# A nanobody against a ubiquitin-like domain

The starting design is a nanobody that grips its target with two loops, CDR2 and CDR3. The target is a ubiquitin-like domain-containing protein from a Gemmatimonadaceae bacterium. Every structure and binding outcome here is computed, not measured.

Target sequence: MPPFVTQLRTPAEAISLAPDGAQAITIRVQMLEAWDAVKVIAEPGTIVARVKAAALAVLAPDIPQPADVVTKLGGFEIRDESKSLAAAGVKDGSTLLLHVRRRQPLK

Starting nanobody: QVQLQESGGGLVQAGGSLRLSCAASGRDSNLLVMGWFRQAPGKEREFVTAILGPGVVLNYADSVKGRFTISRDNAKNTAYLQMNSLKPEDTAVYYCAGGRLVISMSPSSYDYWGQGTQVTVSS

Folding the sequences together gives this model.
């Protein structure tokens, strides 16, 4: 079983933050603790924080502290989530990894 | 299986306010997204706003930003649209919509629709 039991909801197949007809990219947003992912369609000018918030609303709607979730691209944390997707280097087909920042060691 | 029912429409003077409600009922009425669309006479149905389950707003149409606010009460399975500073151009039938699988601003991504409530803004 994944660390979170996610079998209780029907996950969305995709989230579009872009208006119809806009030039948009498709991003796969994966959350480690949810053992699941969702597609997000967004314009390159959309800020990372907005993509993160929409994906978390689907993947982990009950998460107690969403501010503790880090966003990674290619293994590196995006430290400034107010950057646009383009400015953060997120491209069509990119995967963003979300996971909860660990503050204490296991045991 | 989900039924959506709007309420709160009516006649209001320009500059006034209305609050629309959309109650979801039926089996599995806990919708992933709830939203509002509107259709003025002779125009196509247009996106107004939508909200996700935990209260994350998807977007507002540019024409309503700063004047309209969507909110959601999950205990009541109800979405609300607070409409302030109303203009004659806001006159339309307002439709509540709900979706499970695809979240977007396109009407085609919504599986459930209410019957609509008329909002009329007089000058």

Numbering runs sequentially along each chain, without an antibody scheme. CDR2 covers a target helix: the binder's L52 lies against A54 and A57, its P54 against A57 and nearby P61, and its V56 against A53 and A57. The binder's L58 touches target L17 and makes a backbone hydrogen bond to R50.

CDR3 follows a target strand. The binder's I103 pairs its backbone with A14 and S16 while resting on I15, and its M105 covers target A18 and P19.

## The helix and the strand

Is the mutant with P54A and I103F a stronger binder than the starting design, or a weaker one? Far weaker, by prediction. It has no reliable placement on the target. Alanine offers target A57 and P61 less surface than proline, and phenylalanine may crowd I15, but either replacement could be responsible.

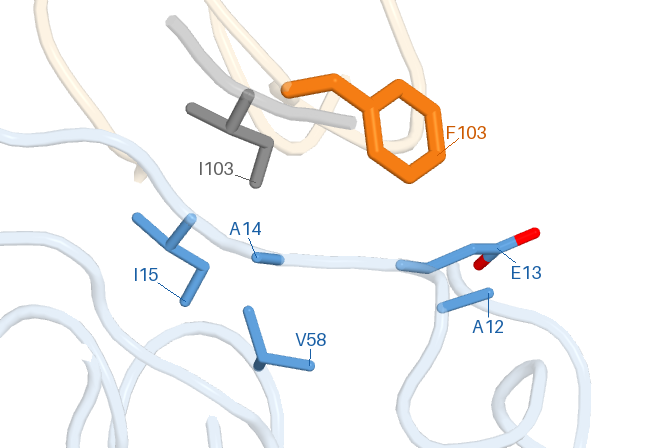
I103F near target A14, I15 and V58, with the old side chain gray, the new one orange and target residues blue. Here and below, any dashes link polar atoms that lie close in one sampled model; a bond that most other predictions lack is treated as absent in the text.

Does a mutant with L52M, P54I and I103W at least match the starting design? No, it is predicted to fall far short, with no dependable pose. Both helix contacts stay hydrophobic but change shape, while a much larger side chain arrives beside target I15. Greasiness alone seems insufficient.

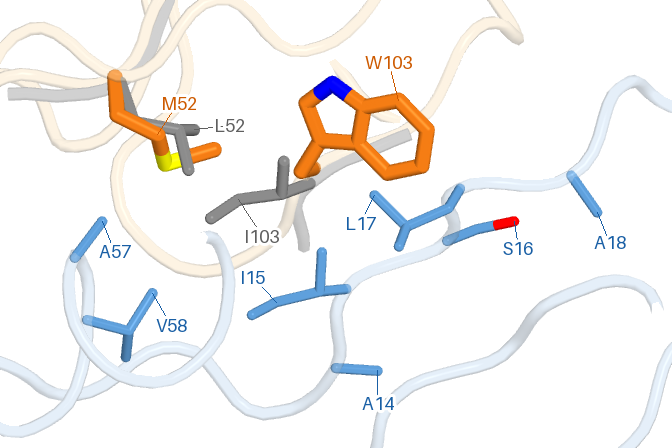
I103W and L52M laid onto the earlier pose, near target I15, A57 and V58.

Are P54L, L101K and S106R likely to hurt the interaction? No, they are predicted to help. Leucine 54 meets target L56 and A57, where proline met A57 and P61. Position 101 goes from grazing the target to a backbone hydrogen bond with E13. Serine 106 only brushed target D20, whereas the long, positive arginine lies against it and forms a salt bridge.

Any of these could contribute, and all three carry forward in the new running best.

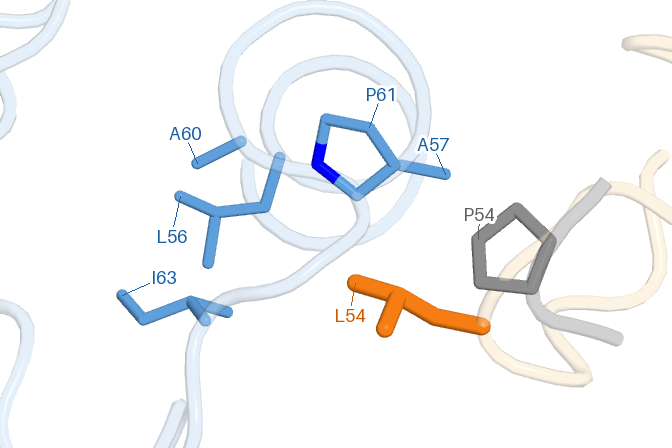
P54L beside target L56, A57 and P61.

Does L52E compromise recognition of the target? Yes, predicted recognition suffers badly, and no convincing complex emerges. Leucine covered target A54 and A57, whose methyl groups cannot compensate a carboxylate for losing its surrounding water. That probably explains the loss.

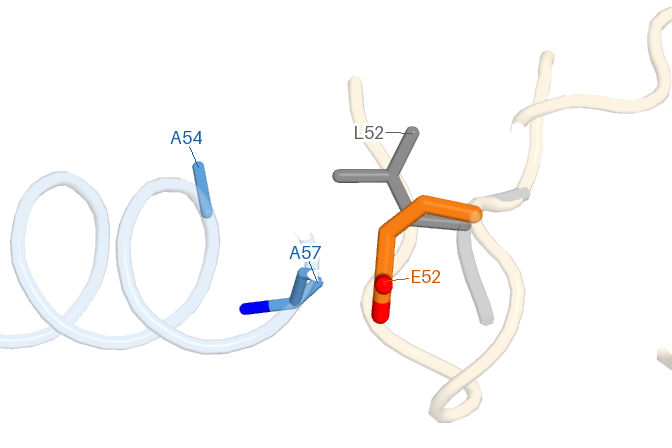
L52E laid onto the earlier pose, facing target A54 and A57.

## CDR1 and the interface rim

Do L32K and V102E weaken the interaction? No, the modelled interaction tightens. In CDR1, leucine 32 rested on target A12; lysine instead hydrogen-bonds to the backbone of target V58, a suitable partner for its amino group. Position 102 stays peripheral, brushing target E13 and A14 as valine and only A14 as glutamate.

The new bond is a plausible cause, though it is not tested alone. Both replacements join the running best.

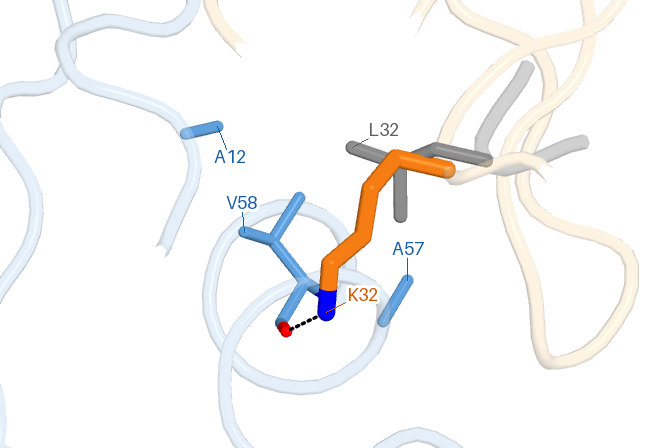
L32K among target A12, A57 and V58.

Should we worry about combining L54P, N59A and E102G? Yes, binding is predicted to worsen sharply, leaving the pose uncertain. The binder gives up the leucine that now spans target L56, A57 and P61. N59 only skimmed target L17 and R50, and E102 only A14, although glycine could also loosen CDR3.

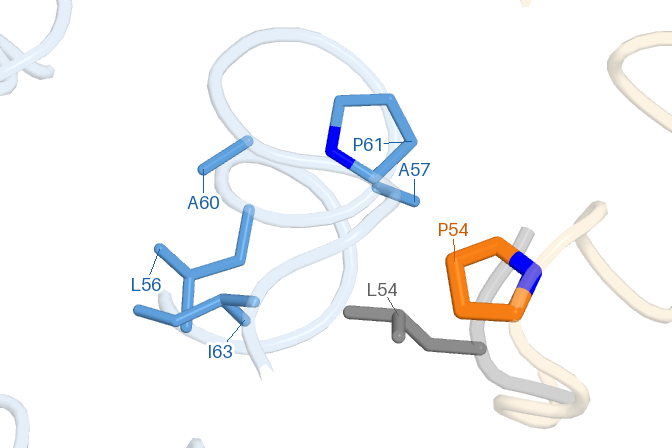
L54P beside target L56, A57 and P61.

## CDR2 and its CDR3 partners

Does G53F make a stronger binder than the running best, or a weaker one? A much weaker one is predicted, with no settled position on the target. The binder's G53 just grazes target A57. A ring may not fit there, or the loop may need a backbone shape that glycine adopts most easily.

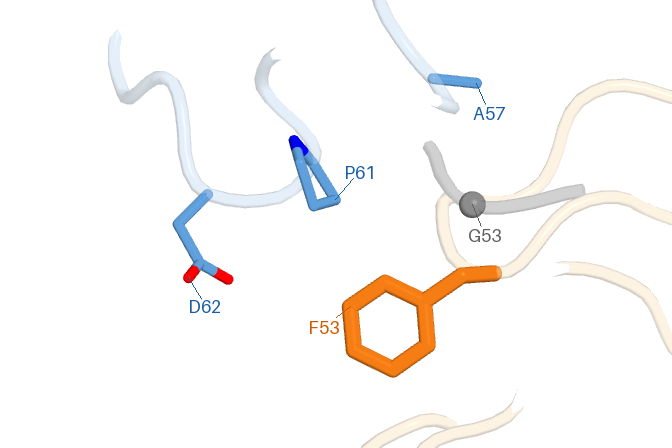
G53F laid onto the earlier pose, near target A57, P61 and D62.

Can a mutant with L52Y, V56I and E102M keep up with the running best? No, it trails far behind in the prediction and lacks a trustworthy pose. The binder's L52 and V56 both lay against target A57, so enlarging them together may overfill the helix contact. E102 had only a glancing contact with target A14 to lose.

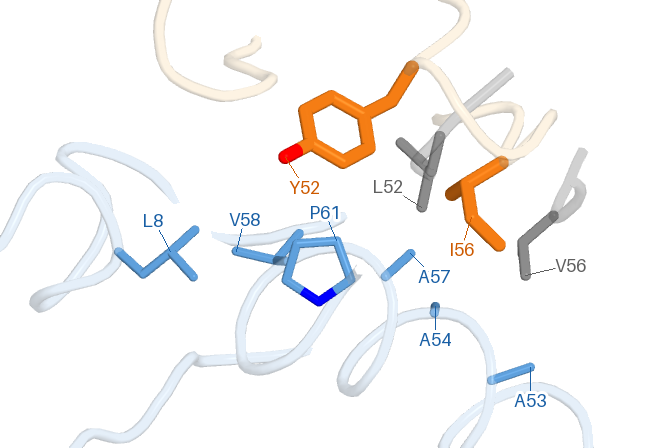
L52Y and V56I around target A53, A54, A57 and V58.

Would L54P, E102V and R106K be likely to hurt? Yes, predicted binding drops. Proline keeps target A57 and P61 but loses L56, and valine brushes A14 much as glutamate did. Lysine still lies against target D20 but makes no salt bridge, so positive charge alone does not secure that bond. Either lost contact could matter.

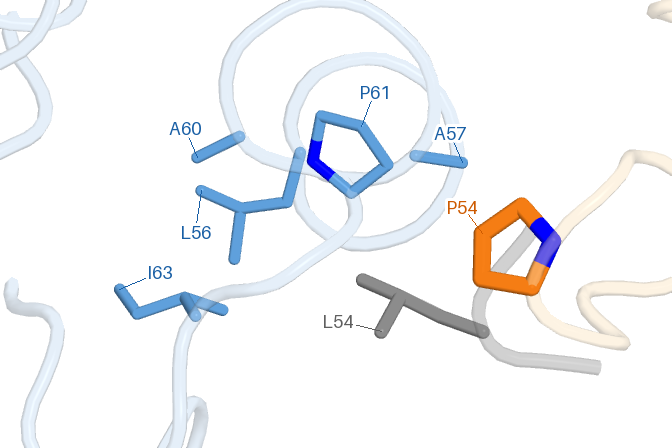
L54P against target A57 and P61, with L56 nearby.

Do K101Y and I103N compromise recognition? Yes, severely, according to the prediction, which yields no firm pose. In the running best, K101 now only skims target A12, E13 and A14, while I103 pairs with the strand and covers I15. Polar asparagine probably suits I15 poorly, though the tyrosine may share the blame.

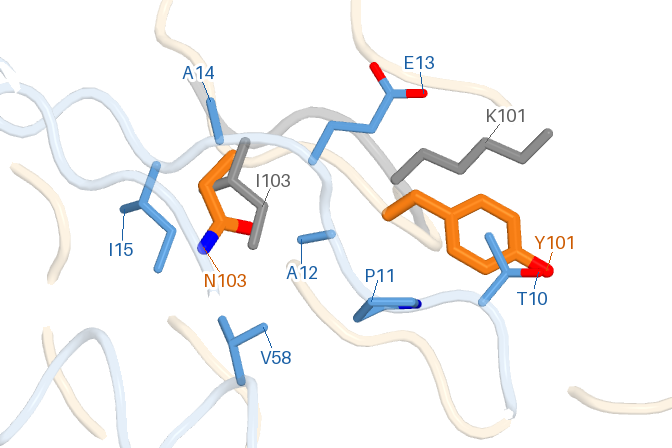
I103N and K101Y laid onto the earlier pose, along target A12, E13, A14 and I15.

## The target surface around A57

Does L52F weaken the interaction? Yes, the computed interaction is weaker. Phenylalanine keeps leucine's contacts with target A54 and A57 and adds I15 and V58. However, the binder's L54 loses target L56 and A57, and its V56 loses A53. The ring seems to prop its neighbors away from the helix, so extra contacts at one position can cost more elsewhere.

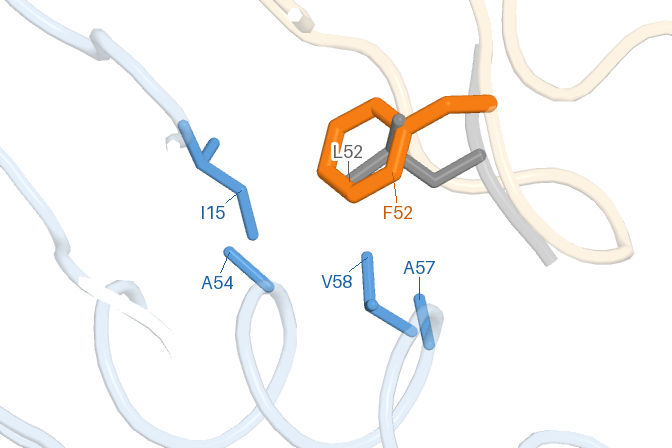
L52F among target I15, A54, A57 and V58.

Is L54W cause for concern? Yes, binding is predicted to become far worse. Tryptophan touches target P61 and I63 and hydrogen-bonds to the P61 backbone, but gives up leucine's contacts with L56 and A57. The bulky side chain apparently trades the helix for the adjoining loop, and the new bond does not make up the difference.

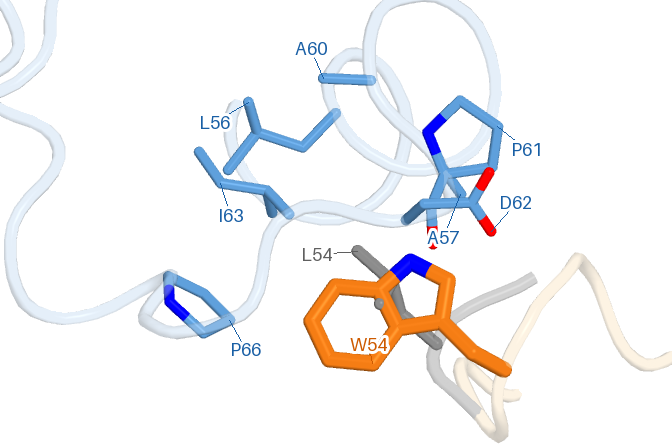
L54W near target L56, A57, P61 and I63.

With L54P and K101L, is the binder stronger than the running best, or weaker? Weaker, by prediction. Proline again touches target A57 and P61 without reaching L56. Leucine 101 brushes only target E13, where lysine skimmed A12 through A14, and it removes a positive charge near that glutamate. The two effects cannot be separated.

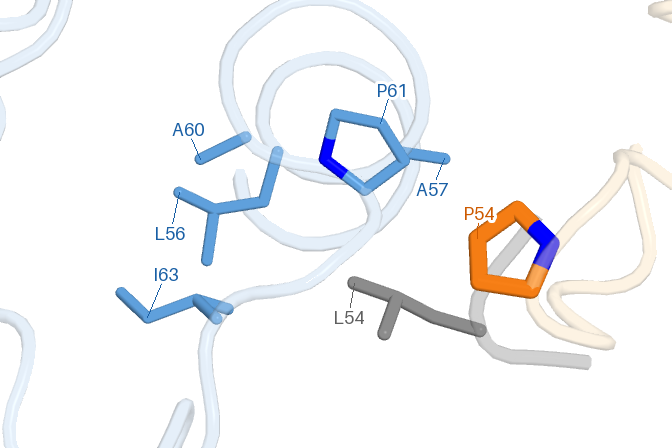
L54P alongside target L56, A57 and P61.

Does the mutant with G53Y and L54I hold its own against the running best? No, it is expected to bind far less well, and its placement is unclear. Tyrosine puts another ring where glycine grazed target A57. Isoleucine branches closer to the backbone than leucine and may fit target L56 differently. Given G53F, the ring alone could be enough.

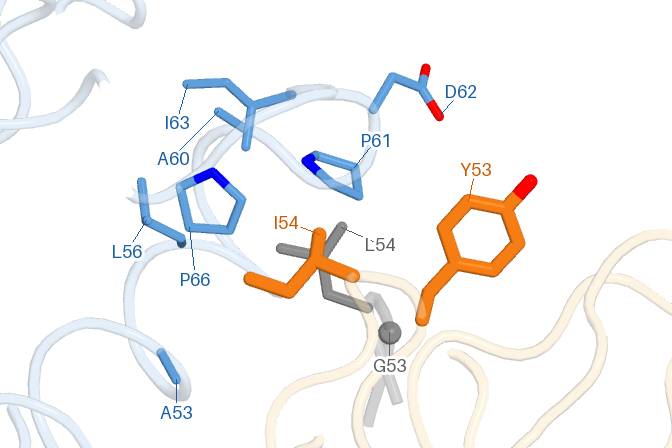
L54I and G53Y near target A53, L56, P61 and I63.

## The strand and its neighbors

Are N59L and I103F likely to harm the interaction? Yes, the predicted harm is large, and no reliable pose remains. The binder's N59 had only slight contact with target L17 and R50, whereas I103 sat at the heart of the strand pairing. Its branched side chain favors strand geometry and may fit target I15 better than a ring, though neither replacement is isolated.

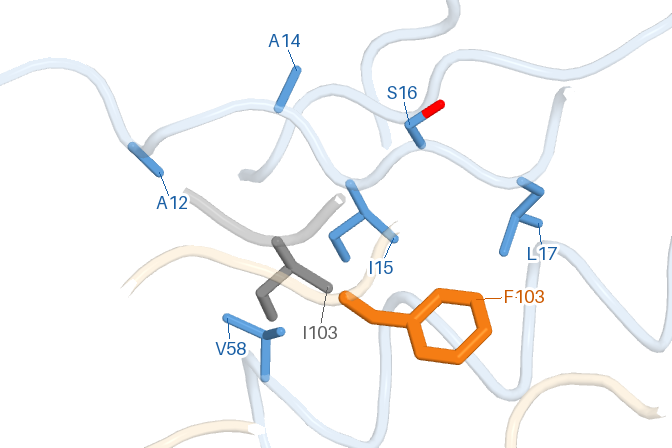
I103F beside target A14, I15, S16 and V58.

Do G53P, V57W and N59R compromise recognition? Yes, modelled recognition deteriorates greatly, with no clear docking arrangement. The original residues only skimmed the target: G53 at A57, V57 at R50, and N59 at L17 and R50. Proline restricts the backbone, tryptophan adds bulk, and arginine may repel target R50, so there are several possible causes.

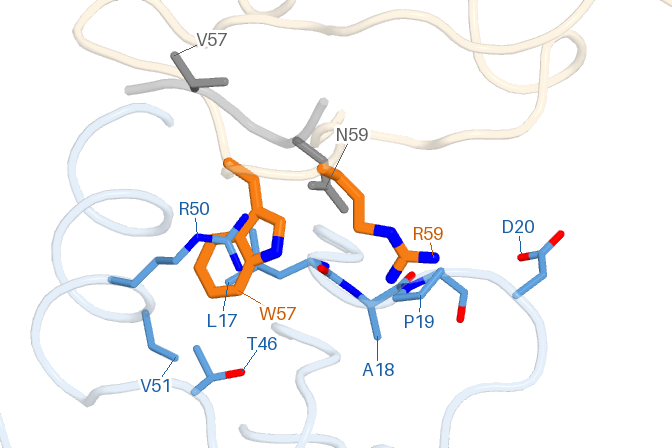
V57W and N59R laid onto the earlier pose, near target L17, P19 and R50.

Does R100Y weaken the interaction? No, it is predicted to strengthen it. Arginine had no consistent contact with the target, and tyrosine only brushes target A12. These contacts do not explain the gain, which might come from an effect on the shape of CDR3. Y100 carries forward in the new running best.

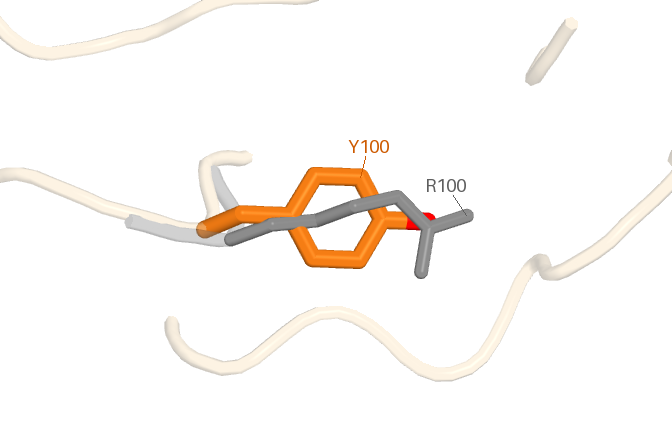
R100Y, with no target residue close enough to be drawn.

Should L54P with I103T worry us? Yes, predicted binding falls steeply, and the pose becomes doubtful. The binder loses a leucine that now reaches target L56, A57, P61 and I63. Threonine keeps isoleucine's branching but offers target I15 a smaller, more polar surface. Other mutants with proline 54 retain a pose, which casts suspicion on the threonine without proving its role.

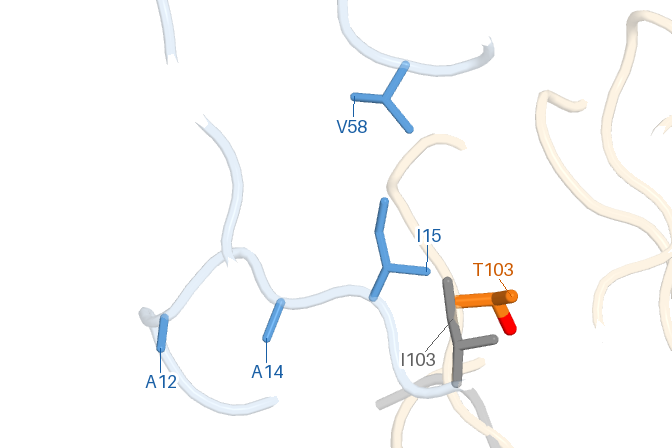
I103T near target A14, I15 and V58.

## The complete interface

The best design overall carries L32K, P54L, R100Y, L101K, V102E and S106R. It is predicted to bind far better than the starting design, although confidence in its modelled interface is only moderate.

Final nanobody: QVQLQESGGGLVQAGGSLRLSCAASGRDSNLKVMGWFRQAPGKEREFVTAILGLGVVLNYADSVKGRFTISRDNAKNTAYLQMNSLKPEDTAVYYCAGGYKEISMRPSSYDYWGQGTQVTVSS

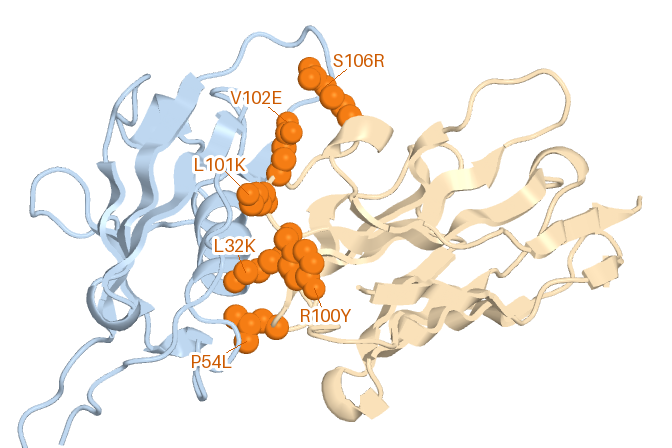
The final complex, with the target pale blue, the binder pale orange and the side chains that differ from the start as orange spheres.

Against the target helix, the predictions favor medium-sized aliphatic side chains. The binder's L52 and V56 cover the alanine patch, and its L54 spans target L56, A57, P61 and I63. Glycine is favored at binder position 53, and L58 supplies a backbone hydrogen bond to target R50.

Along the strand, they favor isoleucine at binder position 103, covering target I15 and pairing with A14 and S16, with M105 over target A18 and P19.

At the rim, the favored design bridges R106 to target D20, while its K101 rests on T10 and shares a backbone hydrogen bond with E13. Its K32 bonds to the backbone of target V58, despite sitting near the like charge of R9. These residues arrive in groups, so their individual worth is uncertain, whereas Y100 helps the prediction by itself with little direct contact.

The clearest things to avoid, by prediction, are glutamate at binder position 52 and aromatic rings at 52, 53 or 54. Every mutant that replaces I103 also fares far worse, though always with other changes present.